# Fitting a minibinder to the helices of OrgA/MxiK

How does a binder cover a surface where leucines and alanines sit among glutamines, a tyrosine and a lysine? It must shield the greasy side chains from water while leaving the polar ones with partners. This site on OrgA/MxiK, a type III secretion apparatus protein from Betaproteobacteria, poses that problem.

Target: MKQLLSVLYAPADYIHPQRFKSLGSPQGTAQQQLLNSHLLAHFGLCSDLPTAATSVLMRTLVSNWRHLRTAATLLGCKLGRADFVRSGQLASLSLMQQRYLGLPIIAPQIALPDQGCVQTRAQALGASYLLLFVPQLPNALAQRLPLLFAPEQLNIAMPSGLEPNYTLLNFAIDYAKTNYS

Starting 94-residue minibinder: MSLFELIEEMIEEVNKEIDEDQTIFLNAFLYHFVKYFYELMKKHPLSYEELRRKLKRFVEYLREFFKEHPSNSEDLYEAFREFIKEFLELLKEE

Structure prediction before any mutation:
């Protein structure tokens, strides 16, 4: 429950820097708290709390919210594996990313975006895939999940009718939680 | 002293009396108070002194809340939910 409140009321902890232009870092706890209030108002974020039991997906995302950017990059590596093989770029992935790619889980192959470094392209693909879970989320979380990423990272079209794979996500989160490089 | 500086000072005083686990509840209370404050100012603009009195009353309420609901209290989440309901009822009394 404390983790849910942090996602709902502390967006300054996770909002992507390109979504909020700050002239300086908050000085101390009070300024951070005021920044959180500003962000909630600025983005019109719903703060309704669920009173009943929540889905497994919701609990997984909330409990691992701080790891979701890293998990998205892992997802993107897996979804774009064919492109990394074609371009000879597998060796440029981190050890954690290469281990995740080695998992015997079938994933759809989706073209990587043409622009940016390997990590940026992977994260954009993974972030766009992660948003396929949004329809399963209560509105408060649906509003917040995109805020983890820059707006331009969310422009990659997913194949029509693609259902997001929870097993793929869950393993990406498990790998993101470890500090192996 | 600007309204922003007054609110910041208020929050700093409460933060001295609470721990890290209670801090997220203060974030929630602050947001709902700021939202209440903006709605009130739209209908009935208040003088600086009236605002200061309301902020002092709010801080006193927060101090009592956190004193009655220490960190690791089993009822802290339920007490928070009851407070939010009371706050929403205040917004409706207009």
């Amino acid at each position: 429950m404390k983790q849910l409140l942090s996602v709902l009321y502390a967006p300054a902890d996770y909002i992507h820097p390109q979504r909020f232009k700050s002239l300086g870092s908050p000085q101390g706890t009070a300024q951070q708290q005021l920044l959180n209030s500003h962000l909630l108002a600025h983005f019109g974020l719903c703060s309704d709390l669920p009173t009943a039991a929540t889905s497994v997906l919701m609990r997984t995302l909330v409990s691992n919210w701080r790891h979701l950017r890293t998990a998205a990059t892992l997802l993107g590596c897996k979804l774009g594996r064919a492109d990394f093989v074609r371009s000879g770029q597998l060796a440029s992935l981190s050890l954690m990313q290469q281990r995740y790619l080695g998992l015997p889980i079938i994933a759809p192959q989706i073209a990587l975006p043409d622009q940016g470094c390997v990590q940026t392209r992977a994260q954009a693909l993974g972030a766009s895939y992660l948003l396929l879970f949004v329809p399963q989320l209560p509105n408060a979380l649906a509003q917040r999940l995109p805020l983890l990423f820059a707006p331009e990272q969310l422009n990659i079209a997913m194949p029509s009718g693609l259902e997001p794979n929870y097993t793929l996500l869950n393993f990406a989160i498990d790998y993101a939680k470890t500090n192996y490089s | 002293m600007s309204l922003f500086e007054l609110i910041e000072e208020m929050i700093e005083e409460v933060n001295k009396e609470i721990d890290e686990d209670q801090t997220i509840f203060l974030n929630a209370f602050l947001y709902h108070f700021v939202k209440y404050f903006y709605e009130l100012m739209k209908k009935h603009p208040l003088s600086y002194e009236e605002l200061r009195r309301k902020l002092k009353r709010f801080v006193e309420y927060l101090r009592e809340f956190f004193k009655e609901h220490p960190s690791n209290s089993e009822d802290l989440y339920e007490a928070f939910r009851e407070f939010i309901k009371e706050f929403l009822e205040l917004l409706k009394e207009e």

All structures and outcomes here are model predictions, not experimental findings. Each round mutates the parent sequence, meaning the best binder so far.

## Helices 1 and 2 against the target

What happens with I11L/L30T, in binder helices 1 and 2? Computed binding goes up, and this becomes the parent sequence. Ile11 touched target Ala30, while Leu11 also reaches target Leu34. Thr30 only grazes target Gln33 and Leu34, where Leu30 nestled, and binder Asn27 loses its hydrogen bond to that glutamine. Better hydrophobic fit at position 11 may outweigh these losses, but neither mutation is tested alone.

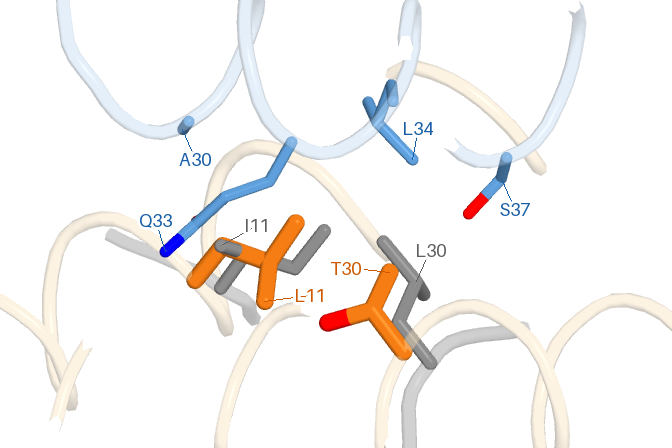
I11L/L30T near target Ala30, Gln33, Leu34 and Ser37, with old side chains gray, new ones orange and target residues blue. Only one of the repeated predictions is pictured each time, with dashes for its possible hydrogen bonds; the description keeps to bonds found in a majority of the models.

How does helix 1 take F4V/L11F? The variant is a far poorer predicted binder. Position 4 skims target Leu34 either way, but Phe11 gives up leucine's close fit against target Ala30 and Leu34. A rigid ring may be the wrong shape here.

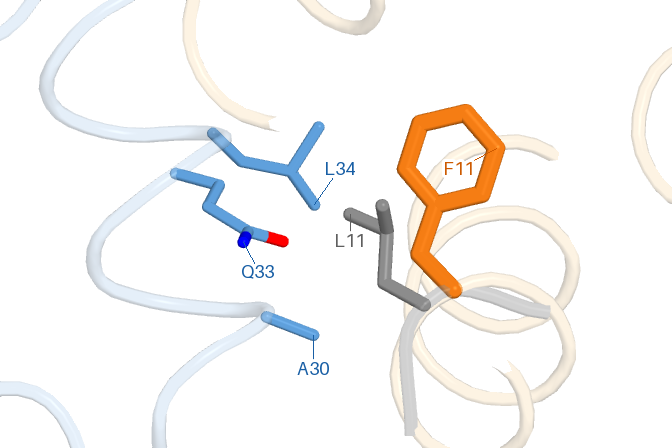
L11F beside target Ala30, Gln33 and Leu34.

What about E12L/A28T, one mutation in each helix? Computed binding falls sharply, and the model cannot place the binder reliably. Glu12 hardly met target Ala30, whereas Ala28 sat against target Tyr9, where a branched threonine might crowd the ring.

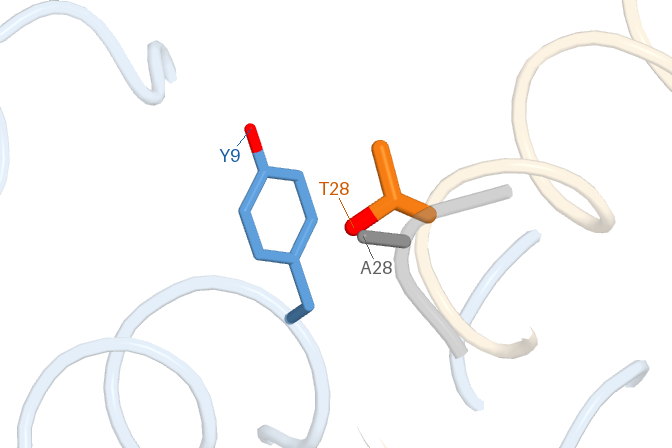
A28T beside target Tyr9.

Where does L26D/Y77F, in helices 2 and 4, lead? It greatly underperforms in silico, with no dependable binding arrangement. Leu26 lay against target Gln33, and Tyr77 against target Met1 and Leu5. Burying aspartate's charge in place of leucine is a plausible cost.

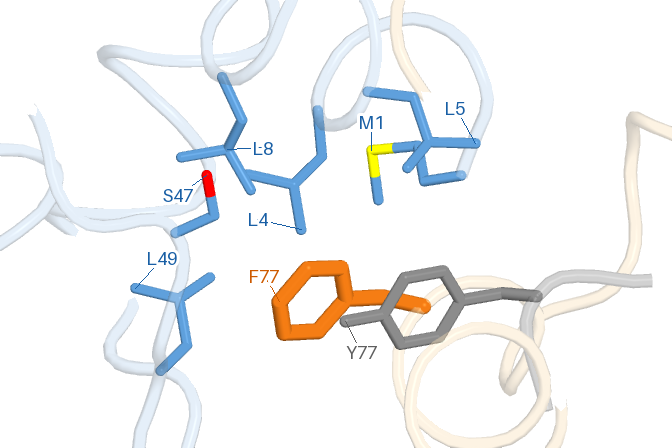
Y77F among target Met1, Leu5, Leu8 and Leu49.

## Around target Ala30 and Leu34

Does E8Y/L11M in helix 1 help or hurt? It is expected to reduce affinity. Both new side chains touch target Ala30 and Leu34, but Glu8's hydrogen bond to target Gln31 disappears. Broader packing may not repay the loss of a polar partner.

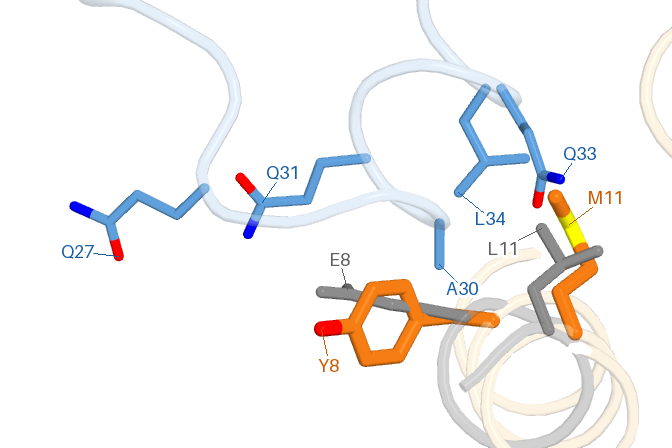
E8Y/L11M near target Ala30, Gln31, Gln33 and Leu34.

And L11V/D21L, spanning helices 1 and 2? By the model, this design is much less likely to bind. The shorter Val11 keeps target Ala30 but misses Leu34, while Leu21 cannot replace Asp21's salt bridge to target Lys2. Either loss could matter.

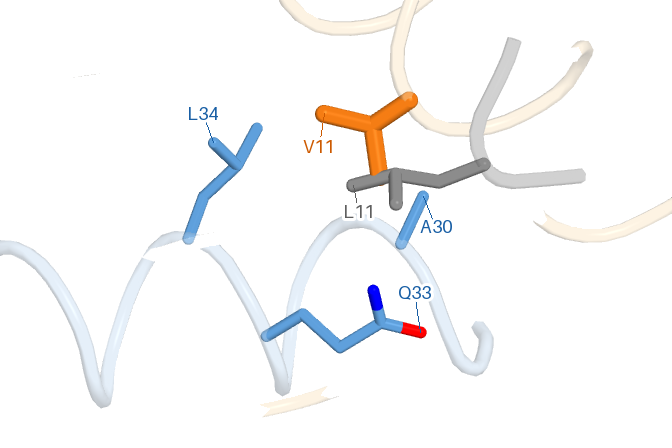
L11V facing target Ala30, Gln33 and Leu34.

## Helix 4 and its neighboring loop

What comes of S71E/F80I, in a loop and helix 4? Computed binding goes down. Ile80 rests on target Leu5, where Phe80 merely brushed target Tyr9, but position 71 loses its backbone hydrogen bond to target Lys2. Glutamate has the same backbone groups as serine, so the loop may have shifted.

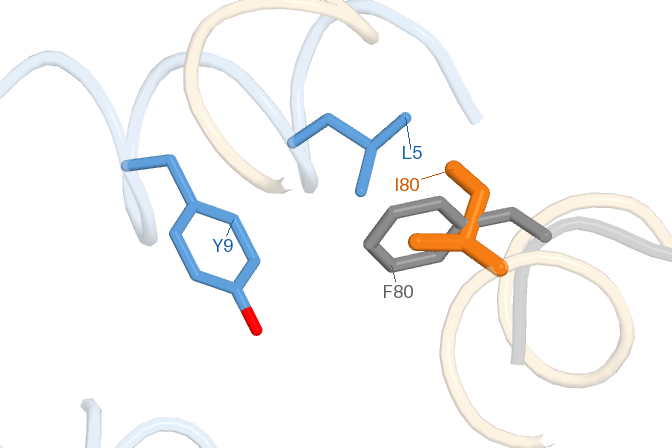
F80I beside target Leu5 and Tyr9.

How does E12D/R81D, in helices 1 and 4, fare? It is a better predicted binder, and both mutations are carried forward. Position 12 still only grazes target Ala30, while Asp81 settles against target Leu49, which arginine scarcely reached. Binder Ile24 and Tyr77 gain contact with target Lys2, and binder Val34 with target Ser37. The benefit may come from small adjustments across the interface.

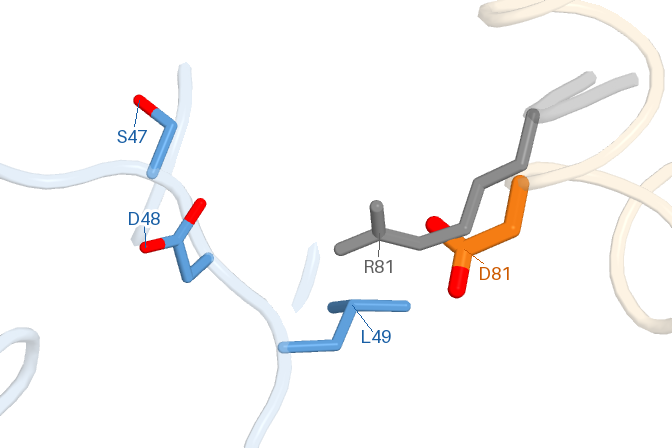
R81D near target Ser47, Asp48 and Leu49.

What does Y77N/F80T do on helix 4? It underperforms the parent sequence in silico. The two rings covered target Met1, Lys2, Leu5 and Tyr9. Asn77 retains only the methionine and Thr80 makes no lasting contact, suggesting that small polar side chains leave this patch uncovered.

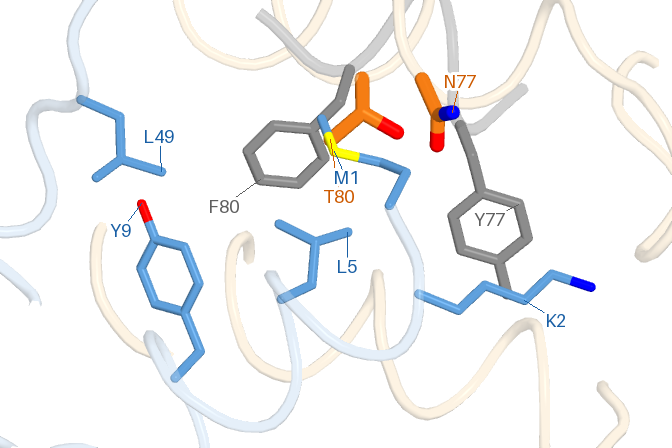
Y77N/F80T with target Met1, Lys2, Leu5 and Tyr9.

## Around target Thr29, Gln31 and Gln33

Which way does E8T/N27F, in helices 1 and 2, move the prediction? Computed binding drops. Phe27 presses against target Gln32, Gln33 and Asn36, where Asn27 made only light contacts. Thr8, however, lacks glutamate's hydrogen bond to target Gln31, probably because it is too short.

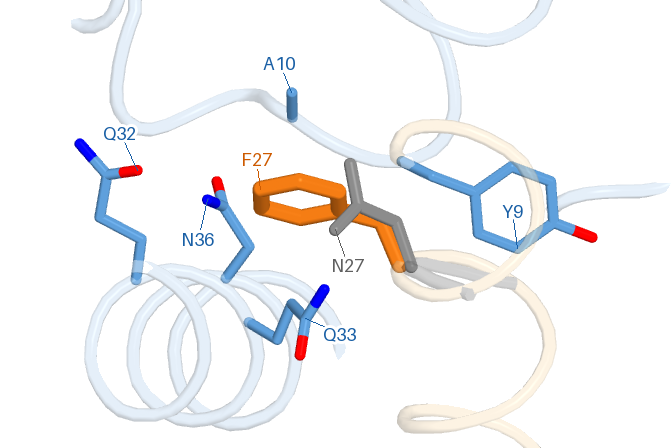
N27F among target Tyr9, Gln32, Gln33 and Asn36.

What if the pair is E8T/N15Y, both in helix 1? The result is a much poorer predicted binder, with no trustworthy placement. Asn15 touched target Thr29 and hydrogen-bonded to target Gln33. Since E8T also appears in the previous round, the steeper fall points toward Tyr15, perhaps too bulky for asparagine's niche.

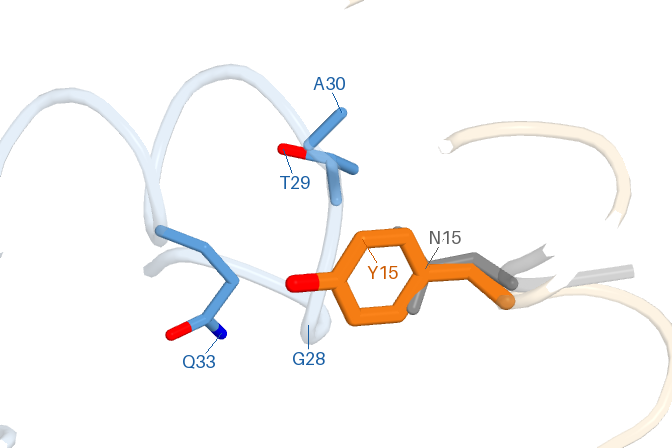
N15Y near target Thr29, Ala30 and Gln33.

What follows from T23K/V59E, in helices 2 and 3? The pair is expected to enhance affinity and joins the parent sequence. Thr23 only skimmed target Gln33, whereas the longer Lys23 lies against target Thr29. Lysine's carbon chain can pack while its charge stays in water. Position 59 has no stable target contact before or after, though an indirect contribution remains possible.

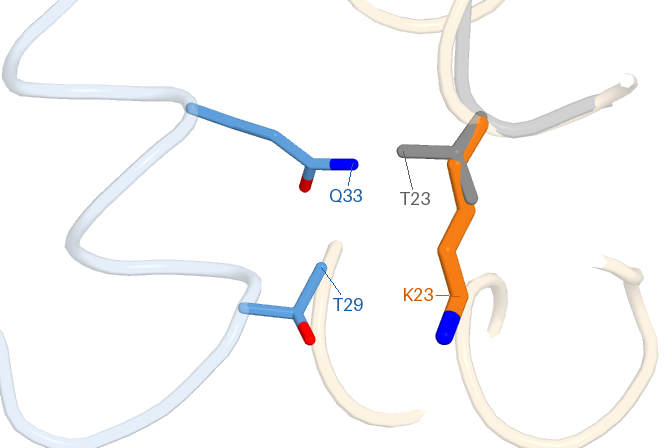
T23K beside target Thr29 and Gln33.

## Across both target helices

How about V14I/Y77F, in helices 1 and 4? The model rates it less likely to bind. Position 14 stays off the target. Phe77 keeps target Met1 and Leu5 but loses Lys2, and binder Phe80 slips off that leucine. Tyrosine's hydroxyl may help seat helix 4, although Ile14 could also disturb the binder's own packing.

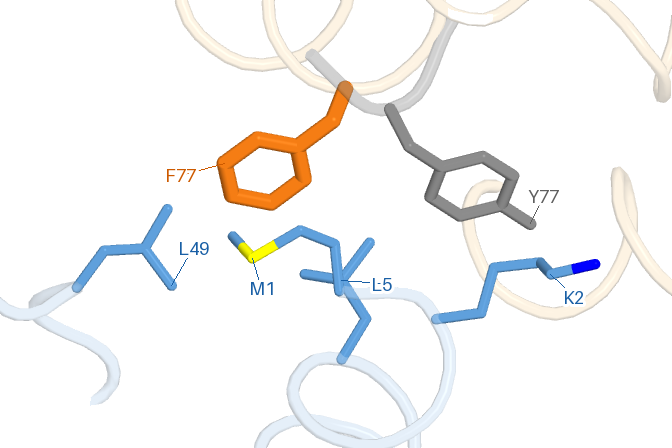
Y77F with target Met1, Lys2, Leu5 and Leu49.

What does N15Y/D81L bring to the same helices? Computed binding plunges, and no reliable complex emerges. Asp81 has no persistent target contact in this parent sequence, while Asn15 bonds to target Gln33. Suspicion again falls on Tyr15, now with a different partner mutation.

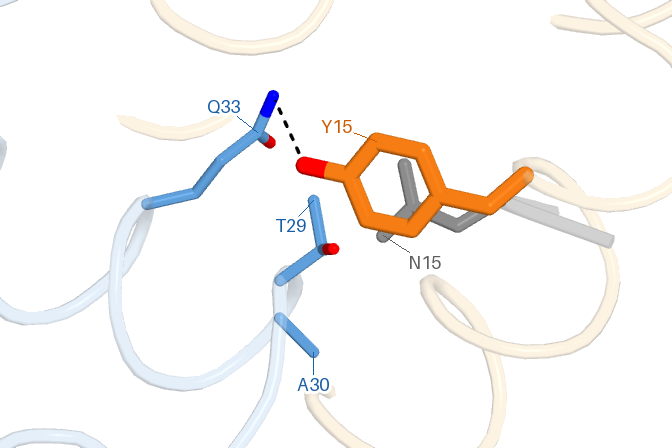
N15Y facing target Thr29, Ala30 and Gln33.

How do helices 1 and 2 respond to L11K/H32W? The design underperforms badly in silico, its position on the target uncertain. Lysine puts a charge where Leu11 met target Ala30 and Leu34, and bulky tryptophan replaces the histidine that hydrogen-bonded to target Tyr9. Either could be responsible.

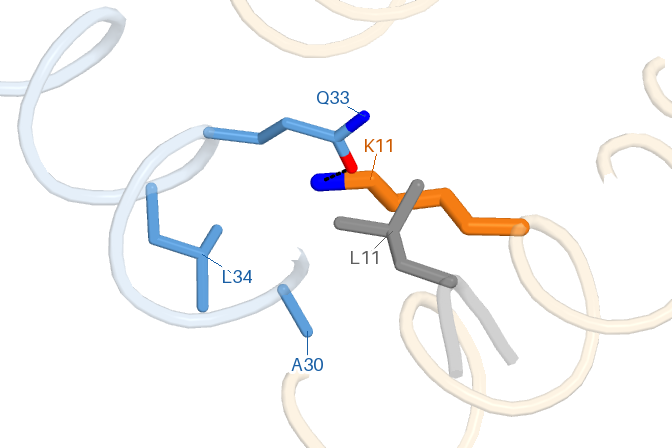
L11K near target Ala30, Gln33 and Leu34.

What is the effect of F4Y/I24F in those helices? It makes a poorer predicted binder. Position 4 remains at the fringe of target Leu34. Phe24 extends isoleucine's contact with target Leu5 to Lys2 and Ser6, but binder Tyr77 loses target Lys2 and Leu5, and binder Phe80 loses target Tyr9. The new ring may compete with helix 4 for space.

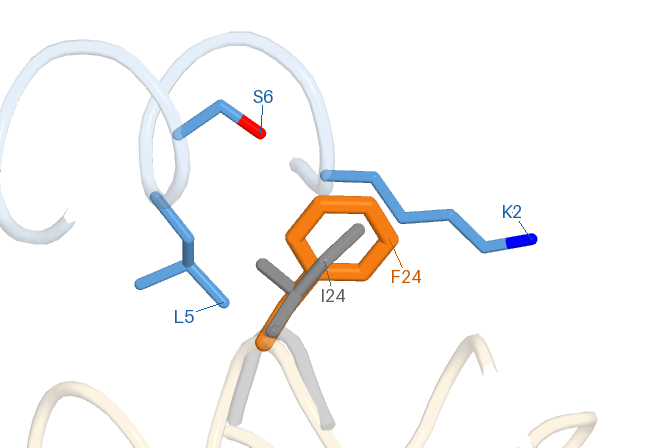
I24F beside target Lys2, Leu5 and Ser6.

And I7T/L11R, a turn apart in helix 1? This pair is expected to reduce affinity greatly, and the model finds no convincing fit. Ile7 brushed target Leu34, and Leu11 covered it along with target Ala30. Polar and charged replacements probably suit this nonpolar patch poorly.

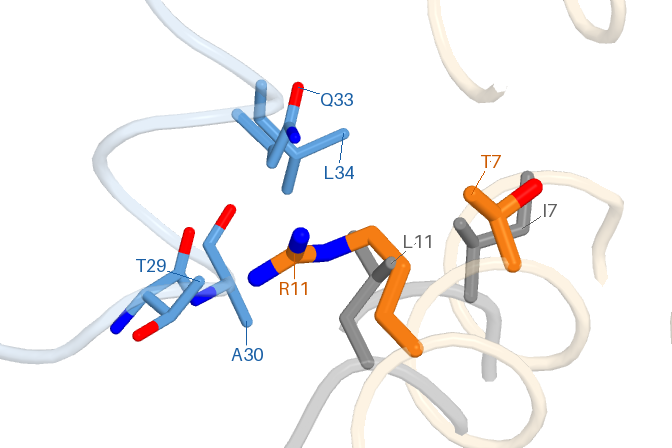
I7T/L11R with target Thr29, Ala30, Gln33 and Leu34.

What becomes of E8D/N27F, in helices 1 and 2? Computed binding goes far down, and the binder shifts on the target. Asp8 bonds to the backbone of target Thr29 and Ala30 instead of Gln31, while Phe27 spreads beyond target Tyr9 to residues including Gln32 and Gln33. Binder Leu11 leaves target Ala30 and Leu34, so the new contacts seem to displace more useful ones.

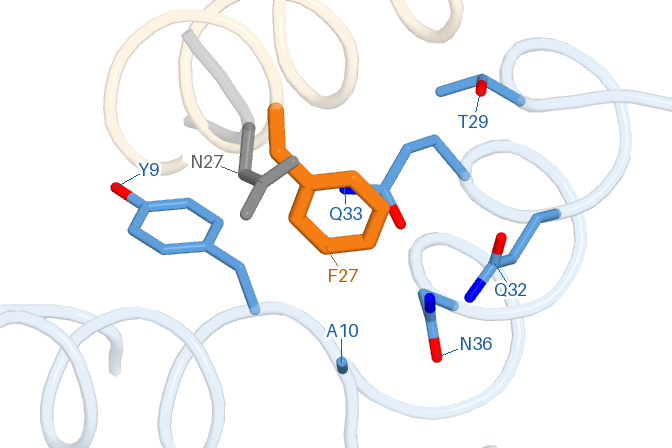
N27F near target Tyr9, Thr29, Gln32 and Gln33, with the old binder laid onto the new pose.

## The whole interface

The best design carries I11L/E12D/T23K/L30T/V59E/R81D. It is a far better predicted binder than the start, with a confidently modelled interface.

Final sequence: MSLFELIEEMLDEVNKEIDEDQKIFLNAFTYHFVKYFYELMKKHPLSYEELRRKLKRFEEYLREFFKEHPSNSEDLYEAFDEFIKEFLELLKEE

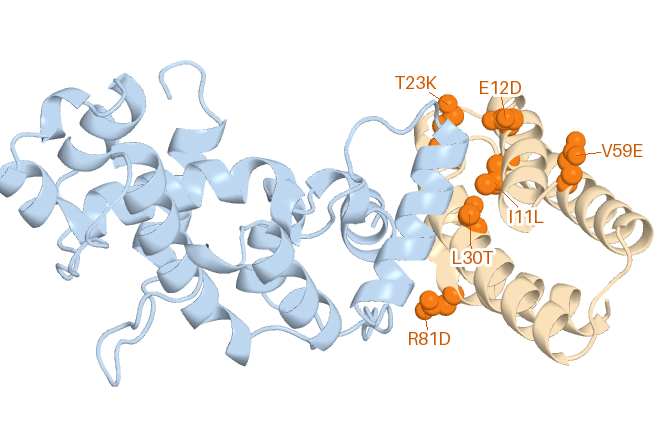
The final complex, with the target pale blue, the binder pale orange and side chains that differ from the start as orange spheres.

So what does this target want? On binder helix 1, the predictions favor leucine at 11 over target Ala30 and Leu34, flanked by hydrogen bonds from Glu8 to target Gln31 and Asn15 to target Gln33.

On helix 2, they favor acidic Asp21 opposite target Lys2, long Lys23 at target Thr29, aliphatic Ile24 on target Leu5, and uncharged Leu26 and Thr30 beside target Gln33. The binder's small Ala28, aromatic Tyr31 and hydrogen-bonding His32 surround target Tyr9. On helix 4, the rings of Tyr77 and Phe80 cover the target's N-terminal end.

Because the mutations come in pairs, individual preferences remain inferences. Still, the predictions argue against charge or a ring at binder position 11, bulky rings at 15, 24 and 27, small polar residues at 77 and 80, and trading Glu8's hydrogen bond for extra packing.